A binder for this site on YuzD, a putative disulfide oxidoreductase from Sporolactobacillaceae, faces a problem of mixed chemistry. Acidic and basic side chains lie among aromatic and aliphatic ones, so the binder must cover nonpolar surface without leaving buried charges unpaired.

Target sequence: MRLTVYGADVPCPSCIHSPSSIETMEWLDAAIKRKFPNAPIEVQYVDIYHPLTEEDHYFTEKILKDEYFYPLVVASGQVIAEGDPRLKTIFQFLSEQGVAKAE

Starting minibinder, 78 residues: GEEETIKEIMKLAKENGEPKDANGTVYLPKEKDGIHISVRFDENGEVKAFPYKEESDELPIVIRDPKEILEVIKKFLQ

A model of the two together, with the target as the first chain:
Amino acid sequence: MRLTVYGADVPCPSCIHSPSSIETMEWLDAAIKRKFPNAPIEVQYVDIYHPLTEEDHYFTEKILKDEYFYPLVVASGQVIAEGDPRLKTIFQFLSEQGVAKAE
Amino acid sequence: GEEETIKEIMKLAKENGEPKDANGTVYLPKEKDGIHISVRFDENGEVKAFPYKEESDELPIVIRDPKEILEVIKKFLQ
């Protein structure tokens, strides 16, 4: 299973501890790998100005048209979270897909 | 200096954590007060820490200052 985080890194001088979009991806990757260590879950980052696949073009165009807010988390063609991804939401989705937890 | 602080972070993380190294991440295996900490080292020798509470609906945070990361790690490991 692959989770894609779409985003753009806009400088925020007053954001001492708020993650950028890529840091949001890094945070999710770390938390998912810890919760589901034996599951083949890949977390990747796609810059909204450099889409690679047809799916990337679809979602990045929607972000650029203000139809979705980044950081946008997509898995299995579905938007799971936008703007402020929450671990509870992501973990619930993964559990519903039948992903095995640690221990 | 900063480089020495990063080396101390790396030593503490490796001595107390479990590497899950697809992206240079070390997970501190202890849970303390419901808190987990993941420590990531990049190719440029920079470090980030991602503390989180699994049972919380709080916004994500990242700690980027090596001195702050070291303080957080030392407190976590006490």
């Amino acid at each position: 299973m692959r989770l894609t985080v779409y985003g753009a890194d806009v400088p925020c001088p007053s954001c001492i501890h708020s993650p950028s979009s890529i840091e949001t991806m890094e945070w999710l990757d770390a938390a998912i790998k810890r919760k589901f260590p034996n599951a083949p879950i890949e977390v990747q980052y796609v810059d909204i100005y450099h889409p690679l696949t047809e799916e990337d073009h679809y979602f990045t165009e929607k972000i650029l048209k203000d139809e979705y807010f980044y950081p946008l988390v997509v898995a299995s063609g579905q938007v799971i979270a936008e703007g402020d991804p929450r671990l509870k939401t992501i973990f619930q989705f993964l559990s519903e897909q039948g992903v095995a937890k640690a221990e | 200096g900063e480089e020495e602080t990063i080396k101390e972070i790396m030593k503490l993380a490796k001595e107390n954590g479990e590497p899950k190294d697809a992206n240079g991440t070390v997970y501190l295996p202890k849970e303390k007060d419901g808190i987990h900490i993941s420590v990531r080292f990049d190719e440029n020798g920079e470090v980030k820490a991602f503390p989180y509470k699994e049972e919380s609906d709080e916004l994500p945070i990242v700690i980027r200052d090596p001195k702050e990361i070291l303080e957080v790690i030392k407190k976590f490991l006490q």

The structures and binding outcomes here are all predictions, with no measured affinities behind them. Each mutant carries swaps in the binder and is compared with the running best, initially the starting design.

Problem: In a binder loop, the backbone of Leu28 hydrogen-bonds to target Arg34, while Tyr52 on strand 3 rests against target Ala31 and Leu87. What does Leu28Lys + Tyr52Phe do?

Solution: Predicted binding is essentially unchanged, and neither swap is kept. Phe52 adds contact with target Ala30 and Arg34, but Lys28 loses the backbone bond and binder Tyr27 lets go of target Ala30. Gains and losses may cancel.

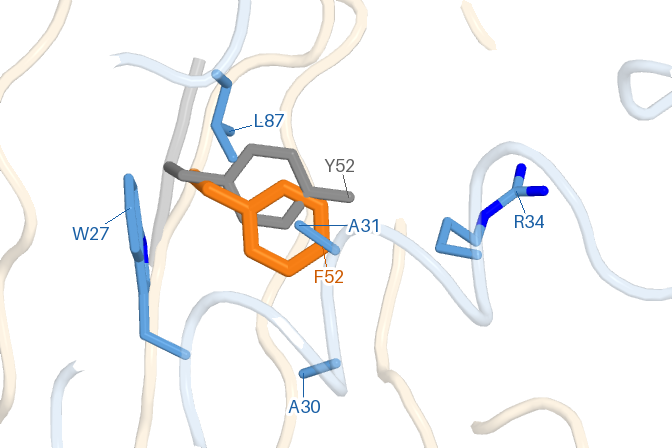
Tyr52Phe is shown with the old side chain gray, the new one orange, and target Trp27, Ala30, Ala31, Arg34 and Leu87 blue. Here and below, any dashes link polar atoms that lie close in one sampled model; a bond that most other predictions lack is treated as absent in the text.

Problem: Binder loop residue Asn23 grazes target Asp29, and Lys48 on strand 3 forms salt bridges with target Glu23 and Glu26. How does Asn23Tyr + Lys48Tyr fare?

Solution: The pair is predicted to diminish binding and is dropped. Tyr23 finds no lasting partner, and Tyr48 only hydrogen-bonds to target Glu26. A neutral hydroxyl is probably a poor substitute for a positive charge beside these carboxylates.

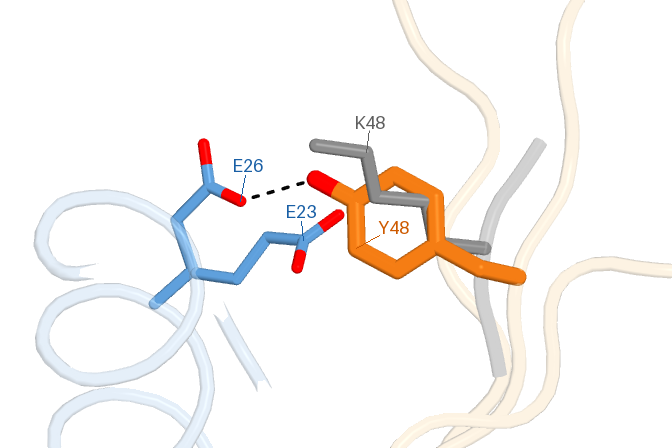
Lys48Tyr is shown beside target Glu23 and Glu26.

Problem: His36 on binder strand 2 lies against target Arg34 and hydrogen-bonds to it, while Asn23 skims target Asp29. What follows from Asn23Asp + His36Asn?

Solution: Predicted binding is about the same, so the starting design stays. Asn36 preserves both interactions, suggesting that an amide can replace the ring. Asp23 brings a like charge near target Asp29 without an evident net cost.

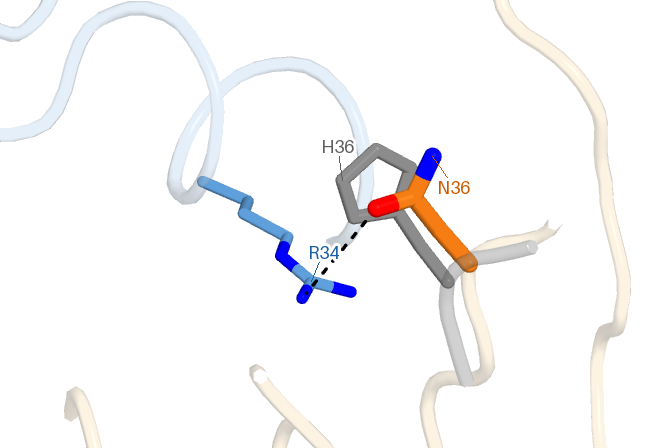
His36Asn is shown beside target Arg34.

Problem: Tyr27 on binder strand 1 touches target Ala30 and Arg34 and hydrogen-bonds to the former's backbone. Loop residue Lys30 brushes target Arg34. What about Tyr27Gln + Lys30Tyr?

Solution: Predicted binding is roughly unchanged, and the mutant is set aside. Gln27 keeps the hydrogen bond without the ring's packing, and Tyr30 makes no stable contact. The ring at 27 seems dispensable.

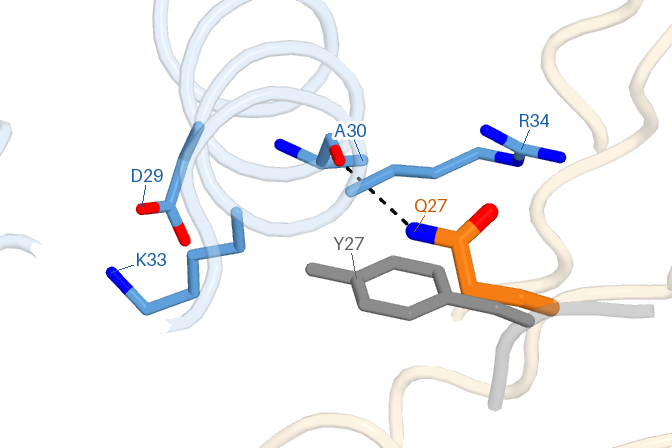
Tyr27Gln is shown with target Asp29, Ala30, Lys33 and Arg34.

Problem: Phe50 on binder strand 3 covers target Glu26 and Trp27, Glu68 on helix 2 hydrogen-bonds to target His17, and Tyr27 meets target Ala30 and Arg34. How does Tyr27Gln + Phe50Tyr + Glu68Gln compare?

Solution: Predicted binding is reduced, and the swaps are discarded. Tyr50 gains a hydrogen bond to target Glu26, but Gln68 hardly reaches target His17, and binder Arg64 loses its bond to target Cys15. A looser hold on that target loop may be responsible.

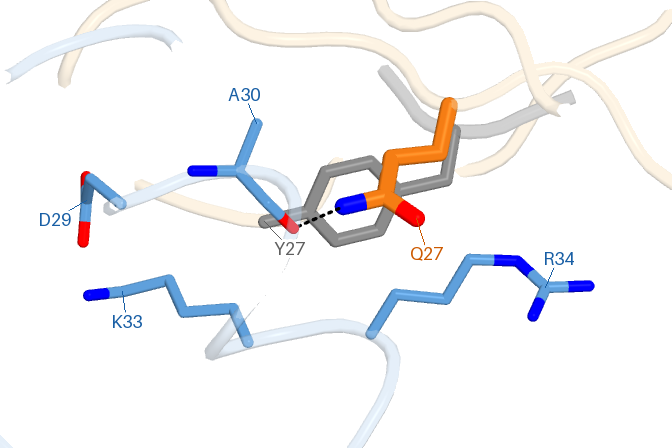
Tyr27Gln appears near target Ala30 and Arg34.

Problem: Asp42 on binder strand 2 has no consistent partner, while Tyr27 contacts target Ala30 and Arg34. What does Tyr27Gln + Asp42Phe do?

Solution: It is predicted to boost binding and becomes the running best. Gln27 hydrogen-bonds to target Arg34 as well as the Ala30 backbone, and Phe42 replaces binder Arg40 against target Glu26. Adding packing while removing a negative charge near that glutamate plausibly helps, though neither swap is tested alone.

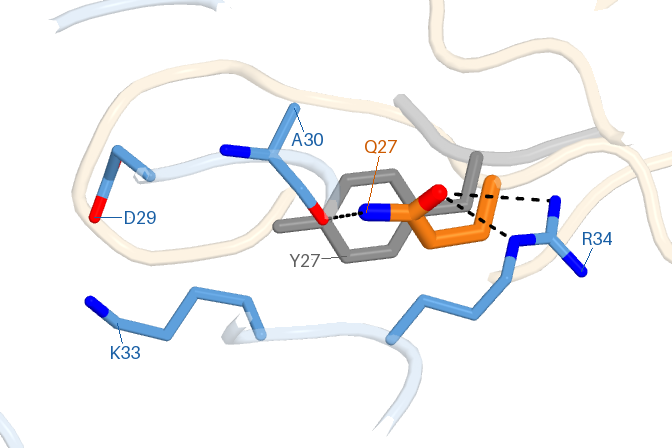
Target Asp29, Ala30, Lys33 and Arg34 are drawn with Tyr27Gln.

Problem: Binder Lys48 pairs with target Glu23 and Glu26, and loop residue Leu59 leans on target Asp84. What is the effect of Lys48Arg + Leu59Asn?

Solution: Predicted binding is sharply reduced, and the running best stands. The model cannot place this mutant reliably, so contacts offer no explanation.

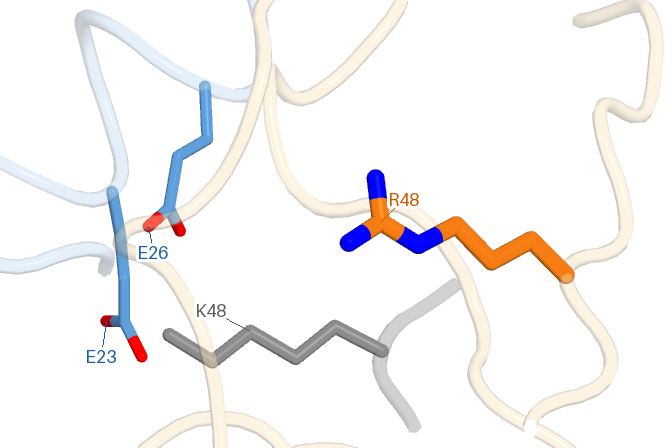
Lys48Arg is overlaid on the earlier design's pose, beside target Glu23 and Glu26.

Problem: Ile37 on binder strand 2 now only grazes target Arg34, and loop residue Pro60 nestles against target Pro19 and Trp27. How does Ile37Glu + Pro60Ile fare?

Solution: The swaps are predicted to diminish binding greatly and are dropped. No dependable bound arrangement emerges. Proline's rigid ring may shape the loop for this nonpolar patch, but the new charge at 37 could also matter.

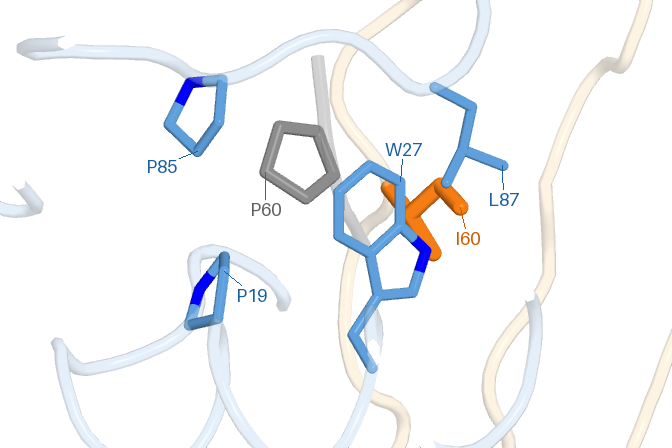
Pro60Ile is overlaid on the earlier design's pose, near target Pro19, Trp27, Pro85 and Leu87.

Problem: Binder Leu28 bonds through its backbone to target Arg34, and Lys48 bridges target Glu23 and Glu26. What comes of Leu28Gly + Lys48Arg?

Solution: Predicted binding is greatly reduced, and neither swap survives. Arg48 retains the salt bridges, but Gly28 loses its bond, and nearby binder Asn23 and Gln27 lose theirs to target Asp29 and Ala30. Glycine's flexibility may loosen this stretch, although arginine could share the blame.

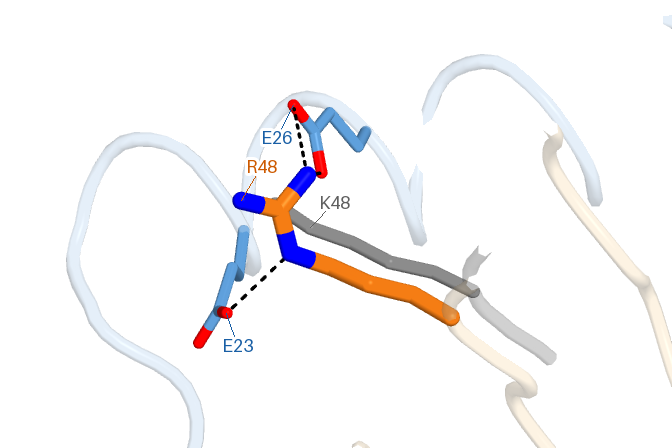
Lys48Arg is shown with target Glu23 and Glu26.

Problem: Binder loop residue Arg64 hydrogen-bonds to the backbone of target Cys15, Ile16 and Ser18 and pairs with target Glu23. Phe50 covers target Glu26 and Trp27. What does Phe50Leu + Arg64Lys do?

Solution: It is predicted to diminish binding substantially and is rejected. Lys64 keeps the salt bridge but none of the backbone bonds, while Leu50 shifts to target Trp27 and Ala30. Lysine probably cannot reproduce the spread of hydrogen-bond donors on arginine, and losing the aromatic ring may add to the cost.

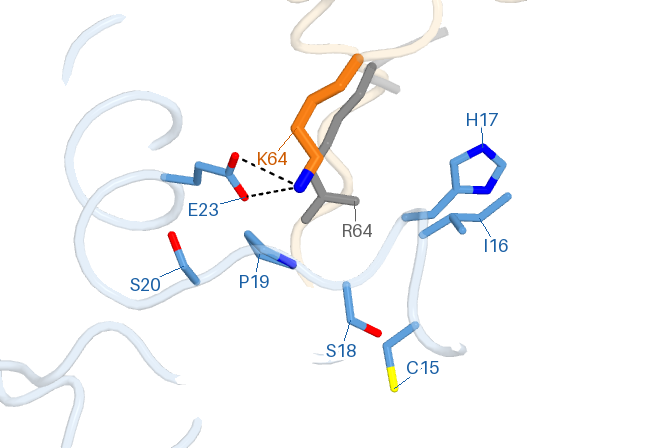
Arg64Lys is shown with target Cys15 through Ser20 and Glu23.

Problem: Binder loop residue Glu54 pairs with target Lys35 and touches target Phe91, while Glu68 hydrogen-bonds to target His17. What about Glu54Asp + Glu68Arg?

Solution: Predicted binding is reduced, so the running best holds. Asp54 forms salt bridges with target Arg34 and Lys35, but Arg68 leaves target His17, and binder residues 23, 27 and 28 lose hydrogen bonds. These losses apparently outweigh the added bridge.

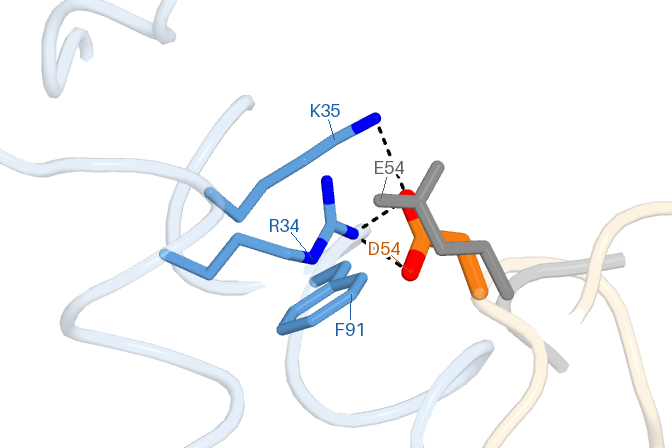
Glu54Asp is shown with target Arg34, Lys35 and Phe91.

Problem: Binder loop residue Val62 makes a backbone-to-backbone bond with target His17 and touches target Pro19 and Glu23. The Leu28 backbone bonds to target Arg34. How does Leu28Val + Val62Met compare?

Solution: This mutant is predicted to diminish binding and is not kept. Both new residues preserve the old contacts, leaving no local explanation. Elsewhere, binder Asp57 loses its salt bridge to target Arg86, which may contribute.

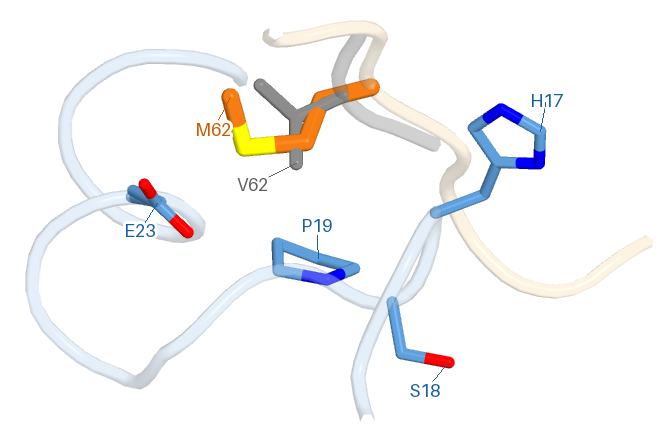
Val62Met is shown with target His17, Ser18, Pro19 and Glu23.

Problem: Binder loop residue Asp57 holds target Arg86 by a salt bridge and a backbone bond. Tyr52 touches target Ala31 and Leu87, and Lys48 pairs with target Glu23 and Glu26. What follows from Lys48Arg + Tyr52Val + Asp57Tyr?

Solution: Predicted binding is severely reduced, and the swaps are abandoned. The modelled complex is too uncertain to interpret. Every mutant so far with Arg48 fares much worse, which casts suspicion on that swap without isolating it.

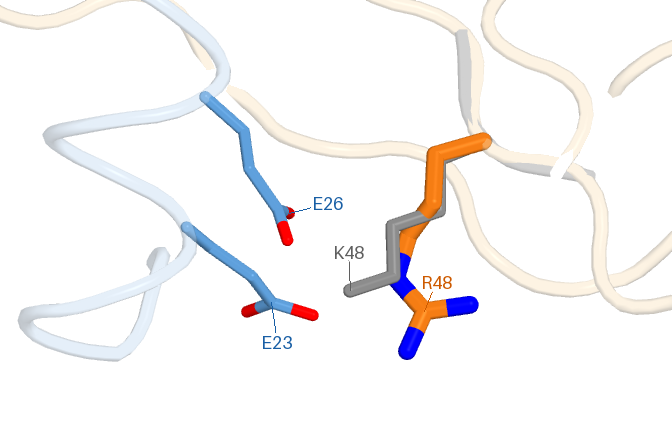
Lys48Arg is superimposed on the earlier design's pose, with target Glu23 and Glu26.

Problem: Binder Gln27 hydrogen-bonds to target Ala30 and Arg34, and Ser38 on strand 2 lightly touches target Ala30. What does Gln27Asn + Ser38Ala do?

Solution: Predicted binding is improved, and both swaps join the running best. Asn27 rests on target Arg34 without either hydrogen bond, and Ala38 remains a marginal contact. Binder Arg40 and Phe50 gain packing against target Glu26 and Glu23 respectively, perhaps reflecting a better fit, but the contacts give no clear cause.

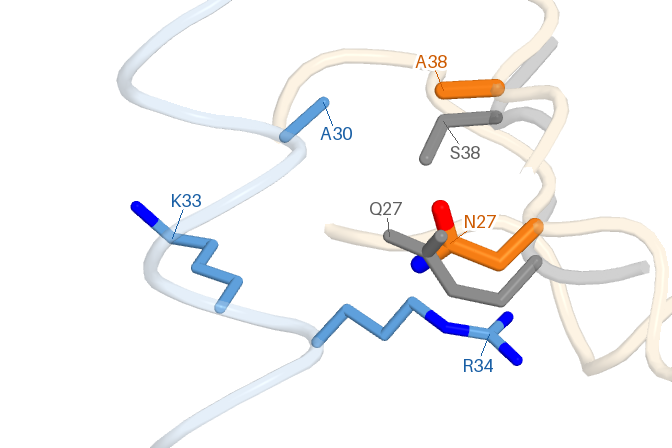
Gln27Asn + Ser38Ala is shown with target Ala30, Lys33 and Arg34.

Problem: Binder loop residues Lys32 and Glu43 have no lasting contact with the target, and neither at this point does Ile37. How does Lys32Val + Ile37Phe + Glu43Lys fare?

Solution: The trio is predicted to boost binding and is carried forward. The Phe37 backbone hydrogen-bonds to target Arg34, and binder Glu68 regains packing against target His17, while Val32 and Lys43 stay unengaged. The benefit may come indirectly, from how strand 2 sits, and cannot be assigned to one swap.

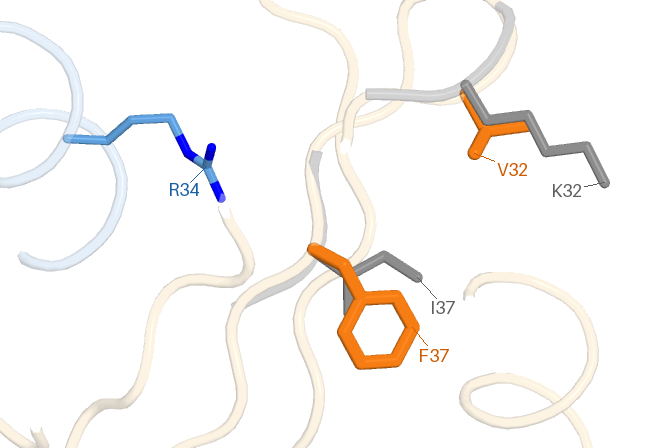
Lys32Val + Ile37Phe is shown with target Arg34.

Problem: Binder Tyr52 now touches target Trp27, Ala31 and Leu87 and hydrogen-bonds to target Arg34. Arg64 holds target Cys15, Ile16, Ser18 and Glu23, and Glu68 bonds to target His17. What comes of Tyr52Phe + Arg64Glu + Glu68Gln?

Solution: Predicted binding is strongly reduced, and the swaps are dropped. No trustworthy placement is found. Charge reversal at 64 is a plausible cause, since glutamate would repel target Glu23 and cannot donate arginine's hydrogen bonds.

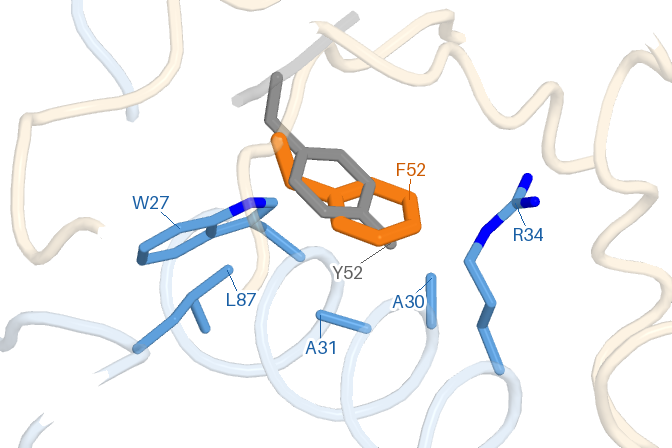
Tyr52Phe is overlaid on the earlier design's pose, with target Trp27, Ala30, Ala31, Arg34 and Leu87.

The best design overall carries Tyr27Asn + Lys32Val + Ile37Phe + Ser38Ala + Asp42Phe + Glu43Lys. Its predicted binding is greatly improved over the start, and its interface is modelled with confidence.

Final sequence: GEEETIKEIMKLAKENGEPKDANGTVNLPKEVDGIHFAVRFFKNGEVKAFPYKEESDELPIVIRDPKEILEVIKKFLQ

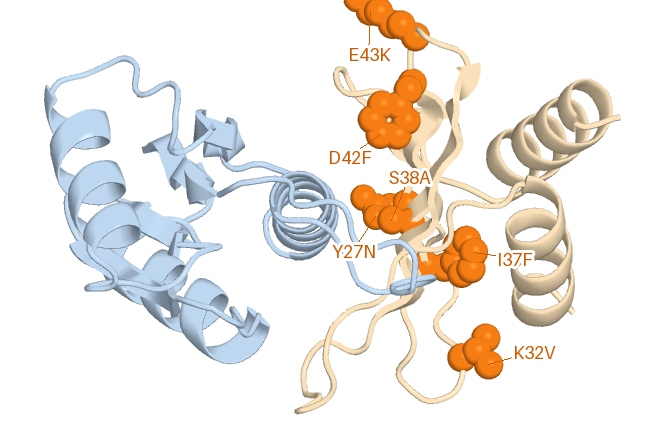
The final complex shows the target in pale blue and the binder in pale orange, with side chains that differ from the start as orange spheres.

For this target, the predictions favor a nonpolar center surrounded by matched charges. Binder Phe50, Tyr52 and Pro60 supply rings around target Trp27, with compact Val62 against target Pro19. Lys48 meets target Glu23 and Glu26, and Arg64 combines a positive charge with hydrogen bonds to the target's loop backbone. Acidic side chains at 54, 57 and 68 face target Lys35, Arg86 and His17 respectively, while the backbone at 28 and 37 holds target Arg34.

Predicted gains come with swaps around that core, including phenylalanine at 37 and 42, an amide at 27 and alanine at 38. Although no swap is tested alone, the predictions argue against replacing Lys48 or Arg64 even with another base, removing the acid at 68, altering the loop from 57 to 62, or putting glycine at 28.